The nanobody covers a largely helical surface of an acyl-CoA-binding protein from Sordariomycetes fungi. Lysines, arginines and glutamates crowd this surface, with smaller nonpolar patches of leucine, alanine, isoleucine and tyrosine between them.

Target sequence: MATQSDAFKTAVEDSKKLTKKPSDDQLLKLYALYKVGLGEDFSAASAPGAFDFKGKYKYRAWKEVVEEGISAETAQERYVALVEELKAELGYDATKEPEAVGK

Starting nanobody sequence: QVQLVESGGALVQPGGSLRLSCAASGFTIGTPDMRWYRQAPGKEREWVAYIYSSGKLTSYEDSVKGRFTISRDDARNTVYLQMNSLKPEDTAVYYCAKYNGYLSEPNGYSWGQGTQVTVSS

Structure prediction before any mutation:
């Protein structure tokens, strides 16, 4: 729905090529910013089922960023900056096969 | 126990500047992301500024971009909001907050008691 900047598209690809695995909290931050950055409609999201523990934390993370009231453009900017910080912290290898990061 | 204490709110003329402080105790400010919110009379509380746990990523609500700067001083365990080019629309009680973590129980925010900023001629 939202127009994706070139920087955002690049950051999404770079996030799959980190040398060390991000923590669960870092992954949830990336996930929530990605959903808002795409312009996905949280009001249409279904609450996770009772045994969907991954879905529970993803839903909470997404809801939290939506409730901050930031625009999709702001979320994309934050995503880009977060990926740059993660590359410095966790390492980055442009030749690495992309990892599945839960999207 | 977590405490957040805001200070520095004042009455200023349009175009003026203020620096707000948020003194933190019960935790180290470099662990959680830190945020400033504001609440004008009769309105819902709204996000203003954000600083990531690393201290290197910041983000701002569109109406304050270029005028407000969030920063922190790890040695003093304090977060700041530098507000320049103040407008009457910036009048509000300003709160600092931390999110308790996506994996925490209980989840949600810890809030300060707020400091009043009034911009009026």
């Amino acid at each position: 729905m939202a127009t994706q900047s070139d920087a955002f598209k690049t950051a999404v690809e770079d996030s799959k090529k980190l040398t060390k695995k991000p923590s669960d909290d870092q992954l949830l931050k990336l996930y929530a910013l990605y959903k808002v950055g795409l312009g996905e409609d949280f009001s249409a999201a279904s609450a996770p089922g009772a045994f969907d523990f991954k879905g529970k934390y993803k839903y909470r993370a997404w809801k939290e960023v939506v409730e901050e009231g930031i625009s999709a453009e702001t979320a994309q900017e934050r995503y880009v900056a977060l990926v740059e910080e993660l590359k410095a912290e966790l390492g980055y290898d442009a030749t690495k096969e992309p990892e599945a990061v839960g999207k | 126990q977590v405490q957040l204490v805001e200070s520095g709110g004042a009455l200023v003329q349009p175009g003026g500047s203020l620096r707000l402080s948020c003194a933190a105790s019960g935790f180290t400010i470099g662990t959680p992301d830190m945020r400033w919110y504001r609440q004008a009379p009769g309105k819902e509380r709204e996000w203003v500024a954000y600083i990531y746990s690393s201290g290197k990523l910041t983000s701002y609500e569109d109406s304050v971009k270029g005028r407000f700067t969030i920063s922190r001083d790890d040695a003093r365990n304090t977060v700041y909001l530098q507000m320049n080019s103040l407008k009457p629309e910036d009048t509000a009680v300003y709160y600092c907050a931390k999110y308790n973590g996506y994996l925490s129980e209980p989840n949600g925010y810890s809030w300060g008691q707020g400091t009043q900023v009034t911009v009026s001629s």

Residues are numbered sequentially along each chain, without an antibody numbering scheme. In the starting complex, the binder's CDR1 loop meets target K29 and E68, CDR2 lies along the target helix bearing R78 to E85, and CDR3 reaches the region around target R60. Some framework residues also touch the target. No assay stands behind what follows: every structure is a prediction, and every outcome is a computed comparison with the best design so far.

## Round 1: L103→E + S104→W

The CDR3 pair L103→E + S104→W ranks lower than the starting design. Binder L103 originally rests against target L28 and Y57, while binder S104 makes a backbone hydrogen bond to target R60. The variant cannot be placed reliably on the target. A carboxylate may suit the nonpolar patch poorly, or tryptophan may crowd the loop, but the two effects cannot be separated.

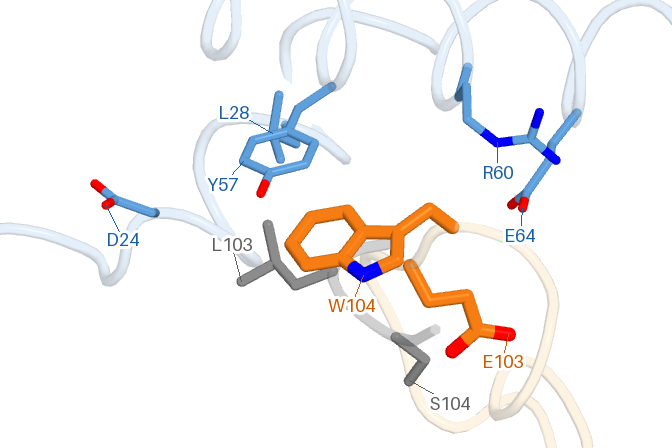
L103→E + S104→W near target L28, Y57 and R60, with old side chains in gray, new ones in orange and target residues in blue. Here and below, any dashes link polar atoms that lie close in one sampled model; the description keeps to bonds found in a majority of the models.

## Round 2: D33→Y

The predicted effect of D33→Y, in CDR1, is negative. The binder's aspartate forms a salt bridge with target K29, whereas the tyrosine variant has no dependable docking arrangement. Either the lost charge or the added bulk could be responsible.

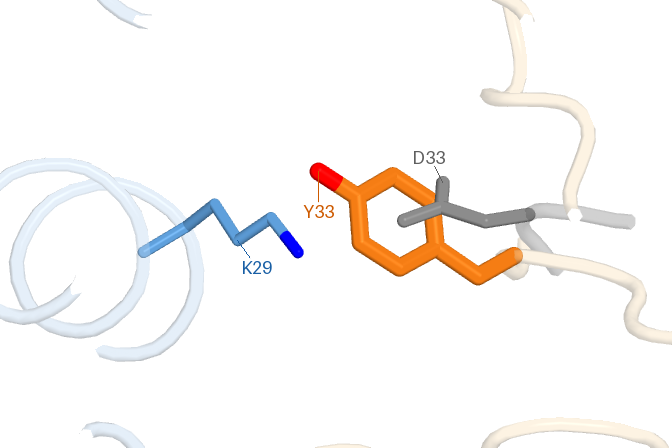
D33→Y beside target K29.

## Round 3: D33→S

D33→S comes out behind the starting design in the prediction. Serine cannot form a salt bridge with target K29, and the binder's placement is again uncertain. Since a small neutral residue falls behind just as a large one does, the missing charge is a likelier cause than crowding.

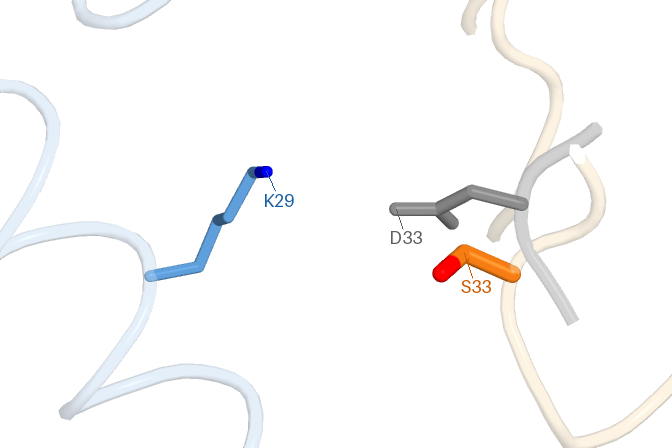
D33→S beside target K29.

## Round 4: Y109→H

With Y109→H in CDR3, the design ranks lower. The tyrosine only grazes target E64 and E68, and the histidine variant yields no trustworthy complex. Such light contact does little to explain the decline.

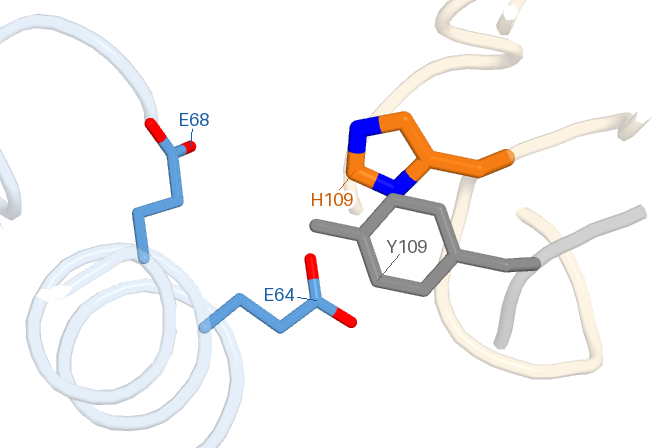
Y109→H with target E64 and E68.

## Round 5: G30→S + L57→V

G30→S + L57→V ranks higher than the starting design, and both changes are carried forward. Binder position 30, in CDR1, has no lasting target contact as either glycine or serine. In CDR2, valine sits against target A81 just as leucine does. Serine is less flexible than glycine and valine more compact than leucine, so either might help settle a loop, but the contacts give no explanation and neither change can take the credit alone.

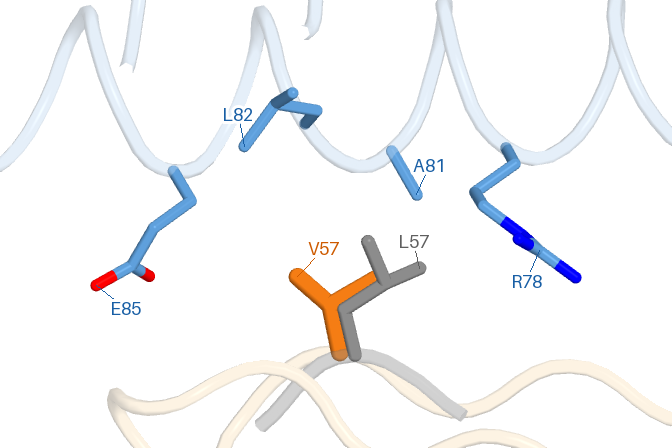
L57→V with target R78, A81, L82 and E85.

## Round 6: Y102→L

Y102→L, in CDR3, falls far behind the best design so far in the prediction. The tyrosine nestles among target L28, K29, A61 and E64 and makes a backbone hydrogen bond to target R60. With leucine, no clear binding mode emerges. Leucine is hydrophobic too, but probably lacks the reach and flat surface needed to span these two segments of the target.

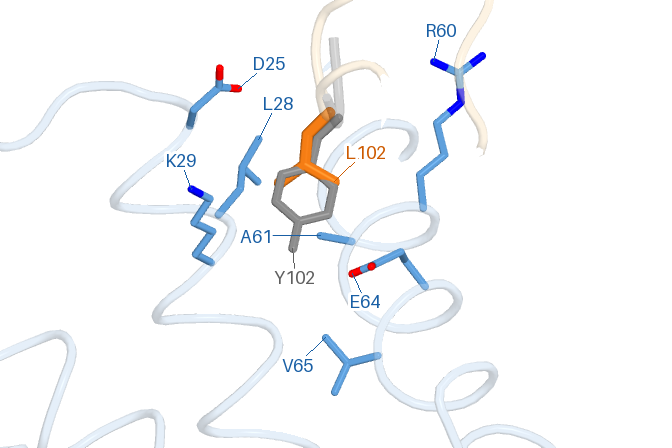
Y102→L among target L28, K29, R60, A61 and E64.

## Round 7: Y109→N

For Y109→N, the predicted effect is negative. In the best design so far, binder Y109 leans on target E64, while the asparagine variant cannot be positioned with confidence. Histidine and asparagine are both smaller and more polar than tyrosine, which suggests that its broad ring helps to cover the target or to support CDR3.

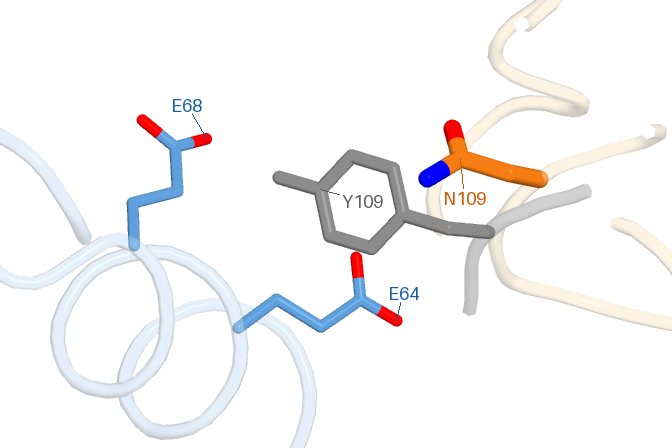
Y109→N with target E64 and E68.

## Round 8: Y50→Q + Y52→D

The CDR2 pair Y50→Q + Y52→D ranks far lower. Before the changes, binder Y50 lies against target R78, and binder Y52 against target K29, L82 and E85. Afterwards the complex is too uncertain to interpret. Two aromatic surfaces disappear and a negative charge arrives at a position facing target E85, any of which could contribute.

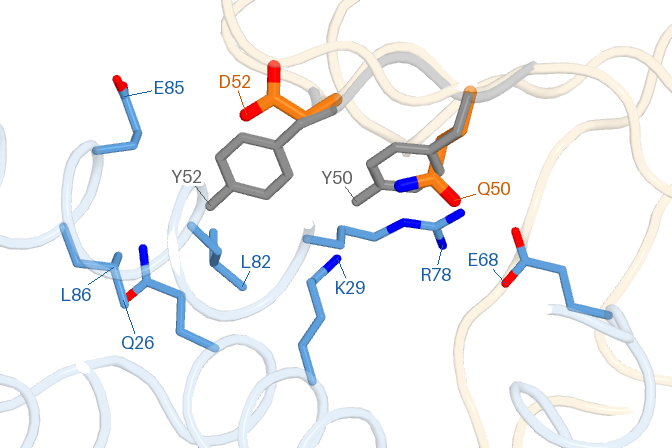
Y50→Q + Y52→D with target K29, R78, L82 and E85.

## Round 9: P32→H

P32→H comes out far ahead in the prediction and becomes part of the best design so far. Neither proline nor histidine at this CDR1 position touches the target consistently, so direct contacts do not account for the gain. Proline restricts the backbone and has no amide hydrogen to donate. Replacing it may let the loop present the neighboring binder D33 more favorably.

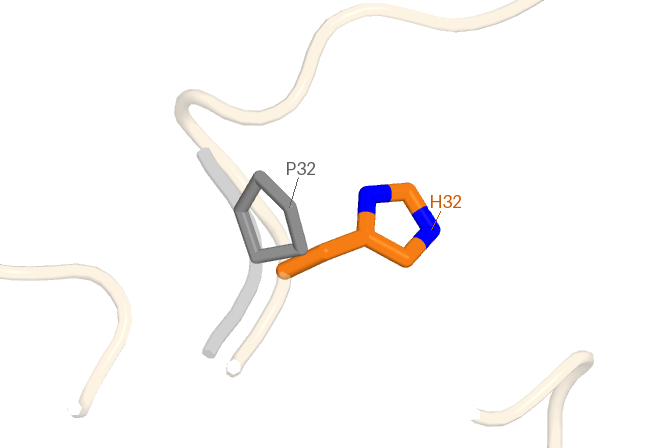
P32→H, with no target residue close enough to be drawn.

## Round 10: Y50→R

Y50→R has a strongly negative predicted effect. The binder's tyrosine ring lies against target R78, and the arginine variant finds no reliable placement. An aromatic ring is a good partner for a positively charged guanidinium group, whereas a second arginine would likely repel it. This single change shows that binder position 50 is sensitive independently of position 52.

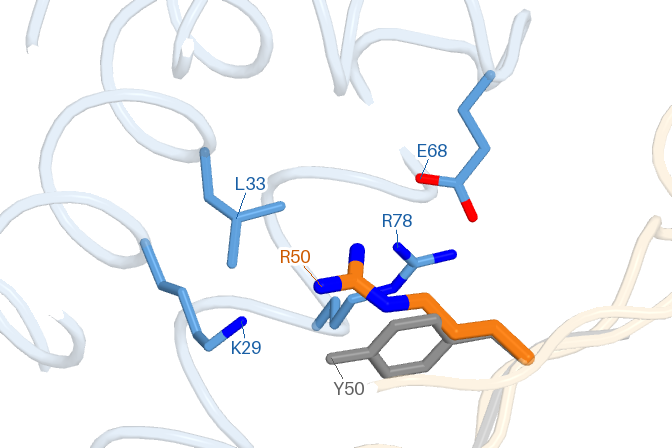
Y50→R with target K29, L33, E68 and R78.

## Round 11: D33→N

With D33→N, the design ranks far lower. Binder D33 pairs with target K29 but also sits near the like charge of target E64. Asparagine keeps nearly the same shape and would remove that repulsion, yet its complex is poorly defined. The salt bridge appears to be worth more than the nearby glutamate costs.

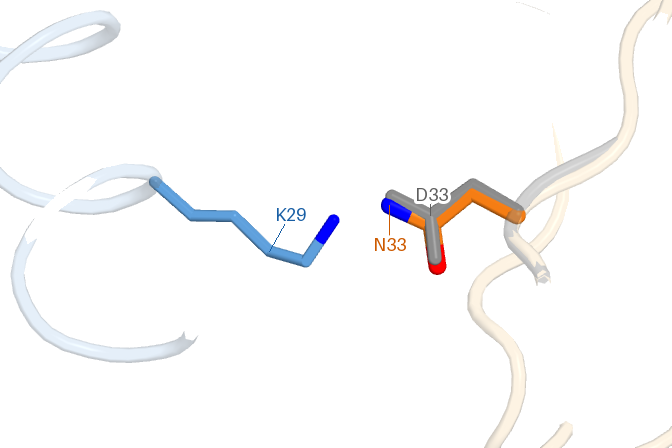
D33→N beside target K29.

## Round 12: G101→S

The predicted effect of G101→S, in CDR3, is positive, and the change is kept. Glycine has no persistent target contact, and serine only brushes target Y57 and R60. Elsewhere, binder R35 gains packing with target E64, binder Y99 settles against target R60, and binder N100 adds a backbone hydrogen bond to that same arginine.

In exchange, target E85 loses its packing with binder Y52 and its hydrogen bond with binder S54, and binder Y102 leaves target L28. Serine plausibly acts through loop shape, favoring a closer fit around target R60 and E64.

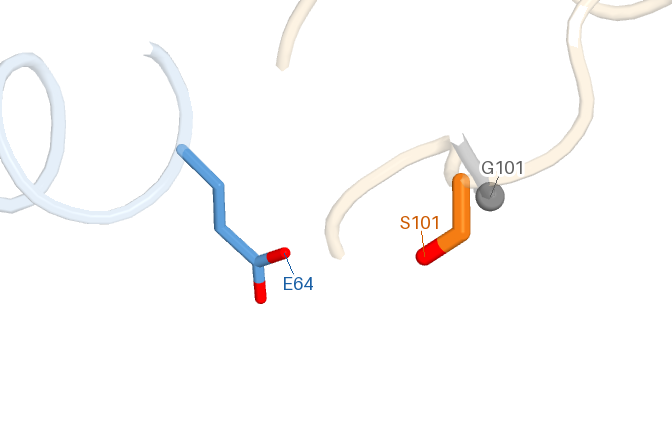
G101→S with target E64.

## Round 13: Y50→A + N100→I

Together, Y50→A + N100→I come out far behind in the prediction. Alanine removes the ring that meets target R78, and isoleucine replaces the residue making a backbone hydrogen bond to target R60. The variant's own contacts cannot be read with confidence. The result agrees with the other replacements of binder Y50, although a branched isoleucine might also distort CDR3.

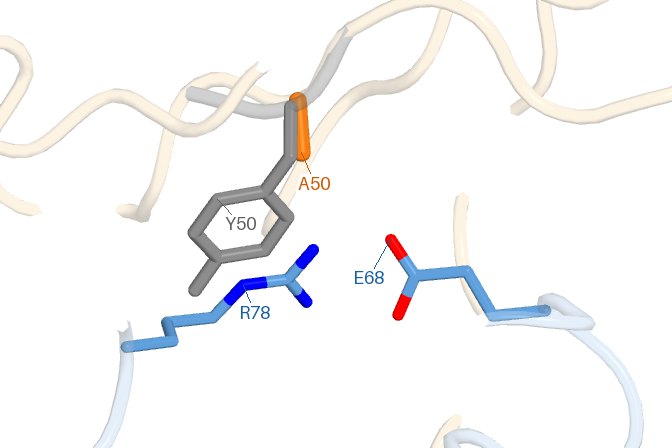
Y50→A with target E68 and R78.

## Round 14: D33→S

D33→S, now made in the best design so far, ranks far lower. The aspartate still bridges to target K29 close to target E64, and serine again leaves the docking unresolved. The changes accumulated since round 3 do not seem to have made this charge dispensable.

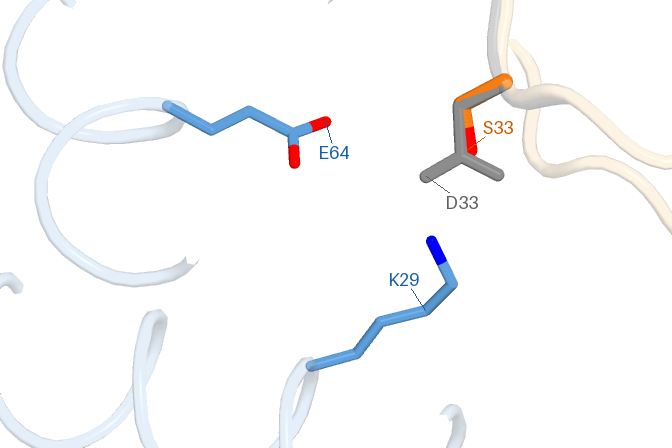
D33→S with target K29 and E64.

## Round 15: S54→N + Y99→N

For S54→N + Y99→N, the predicted effect is strongly negative. Binder position 54 goes from faint contact with target E85 to a hydrogen bond. At binder position 99, tyrosine presses against target R60 and E64 and hydrogen-bonds to the R60 backbone, whereas asparagine scarcely reaches E64.

Binder R35 also loses its packing and salt bridge with target E64. New hydrogen bonds from binder S101 and Y102 to target D25, and renewed packing of binder Y52 with target E85, do not compensate. Loss of the tyrosine is the likelier cause, though this pair does not isolate it.

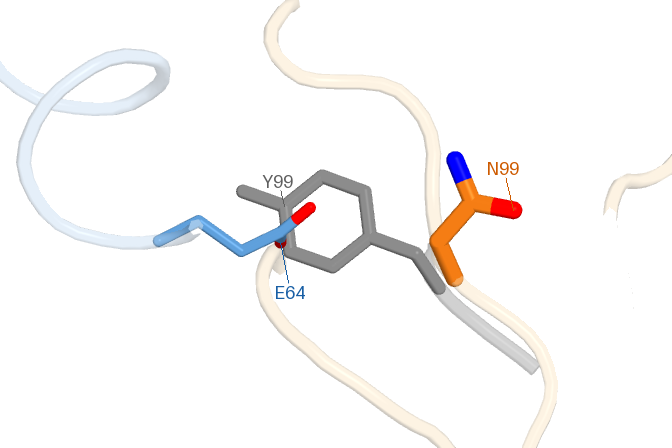
Y99→N beside target E64.

## Round 16: G108→Q

G108→Q, in CDR3, puts the design far behind in the prediction. Glycine lightly touches target E67, while glutamine makes no regular target contact. The rearrangement of round 12 is reversed: binder R35, Y99 and N100 give up the contacts gained with target E64 and R60, and the earlier ones with target E85 and L28 return. Glycine may permit a backbone turn that glutamine cannot easily adopt.

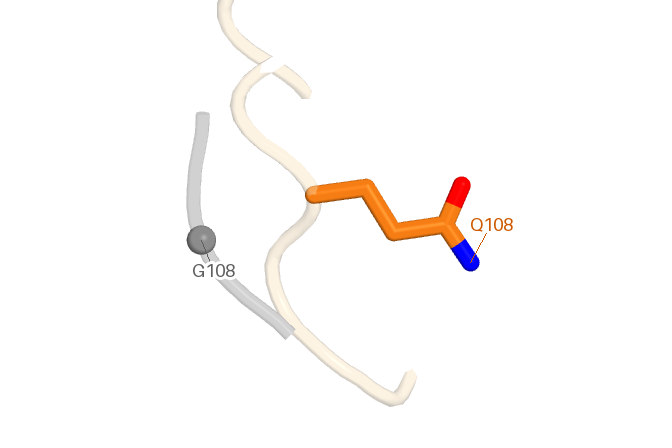
G108→Q, with no target residue near enough to be shown.

## Round 17: D33→W

The D33→W variant ranks far lower. A large neutral ring replaces the carboxylate paired with target K29, and no credible complex results. Crowding may add to the penalty, but the feature shared by tyrosine, serine, asparagine and tryptophan is the absence of negative charge.

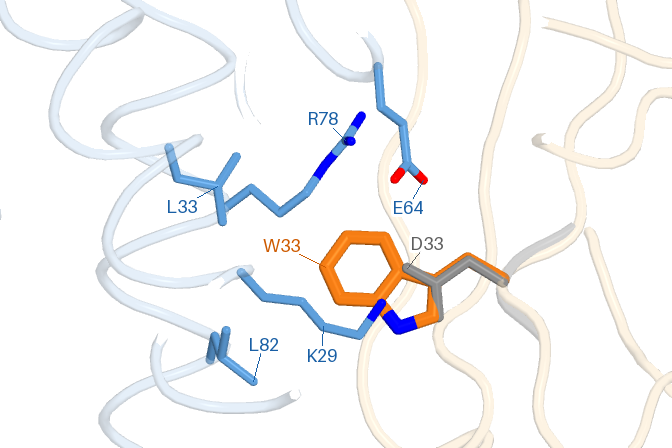
D33→W among target K29, L33, E64, R78 and L82.

## Round 18: R35→A

In CDR1, R35→A has a large negative predicted effect. The arginine lies against target E64 and E68 and forms salt bridges with both, despite the like charge of target R78 nearby. Alanine keeps no stable contact, and the binder shifts. New interactions, including a hydrogen bond from binder Y50 to target K29, apparently cannot replace a long, positively charged side chain spanning the two glutamates.

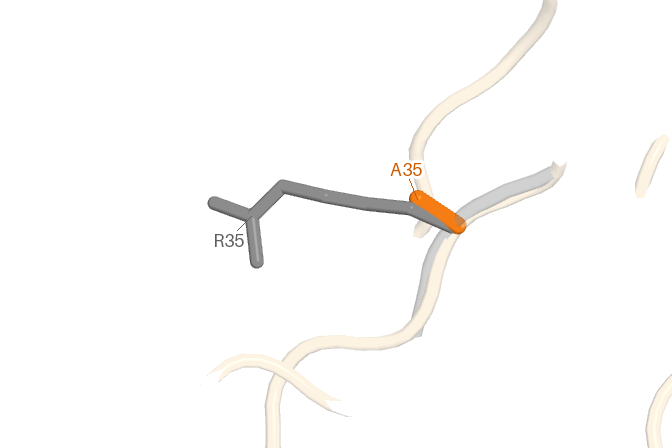
R35→A, with no target residue close enough to be drawn.

## Round 19: Y99→F

Y99→F comes out far behind in the prediction. Phenylalanine still rests on target E64, but loses the tyrosine's packing with target R60 and its hydrogen bond to that residue's backbone. The binder shifts, gaining contacts with target D25 and L28 while binder R35 loses its salt bridge to target E64, much as in round 15. Since only a hydroxyl is removed, its hydrogen bond probably helps hold the wider interface in register.

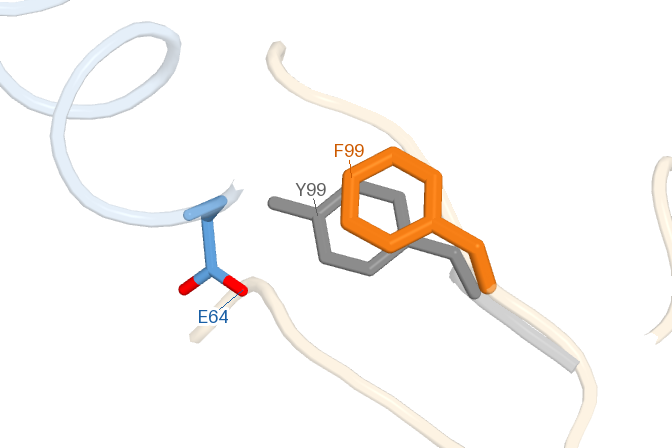
Y99→F beside target E64.

## The resulting design and the target's preferences

The best design overall is that of round 12, which carries G30→S + P32→H + L57→V + G101→S. It ranks far higher than the starting design, and its interface is predicted with confidence.

Final nanobody sequence: QVQLVESGGALVQPGGSLRLSCAASGFTISTHDMRWYRQAPGKEREWVAYIYSSGKVTSYEDSVKGRFTISRDDARNTVYLQMNSLKPEDTAVYYCAKYNSYLSEPNGYSWGQGTQVTVSS

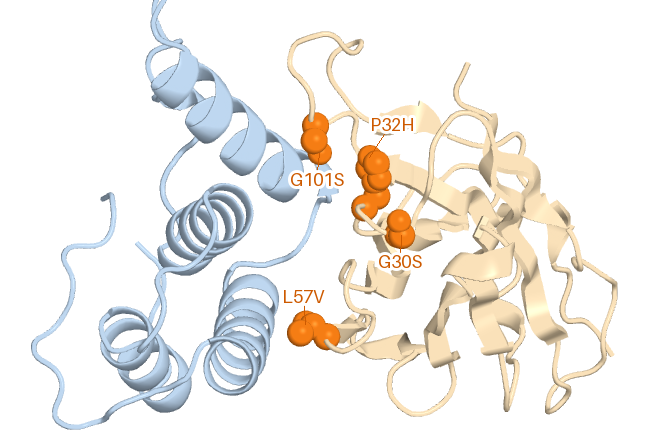
The whole final complex, with the target in pale blue, the binder in pale orange and the side chains that differ from the start as orange spheres.

The predictions favor complementary charges in CDR1: an aspartate at binder position 33 for target K29, and an arginine at position 35 for target E64 and E68. Around these they favor tyrosines, with binder Y50 against target R78 and binder Y99 offering its hydroxyl to the backbone of target R60. Tyrosine also outranks the smaller residues tried at binder positions 102 and 109. Support for keeping binder Y52, N100, L103 and S104 is less direct, because they change only in pairs. In the framework, binder Y37 and W47 meet target E68 and binder K65 pairs with target E77, although no round tests them.

Loop shape appears to matter alongside these contacts. The favored design has histidine at binder position 32, serine at 101 and glycine at 108, all with little or no direct contact. For predicted binding to this surface, the changes to avoid are those that neutralize binder D33 or R35, set a positive charge at position 50, trim the interface tyrosines, or put a long side chain at position 108.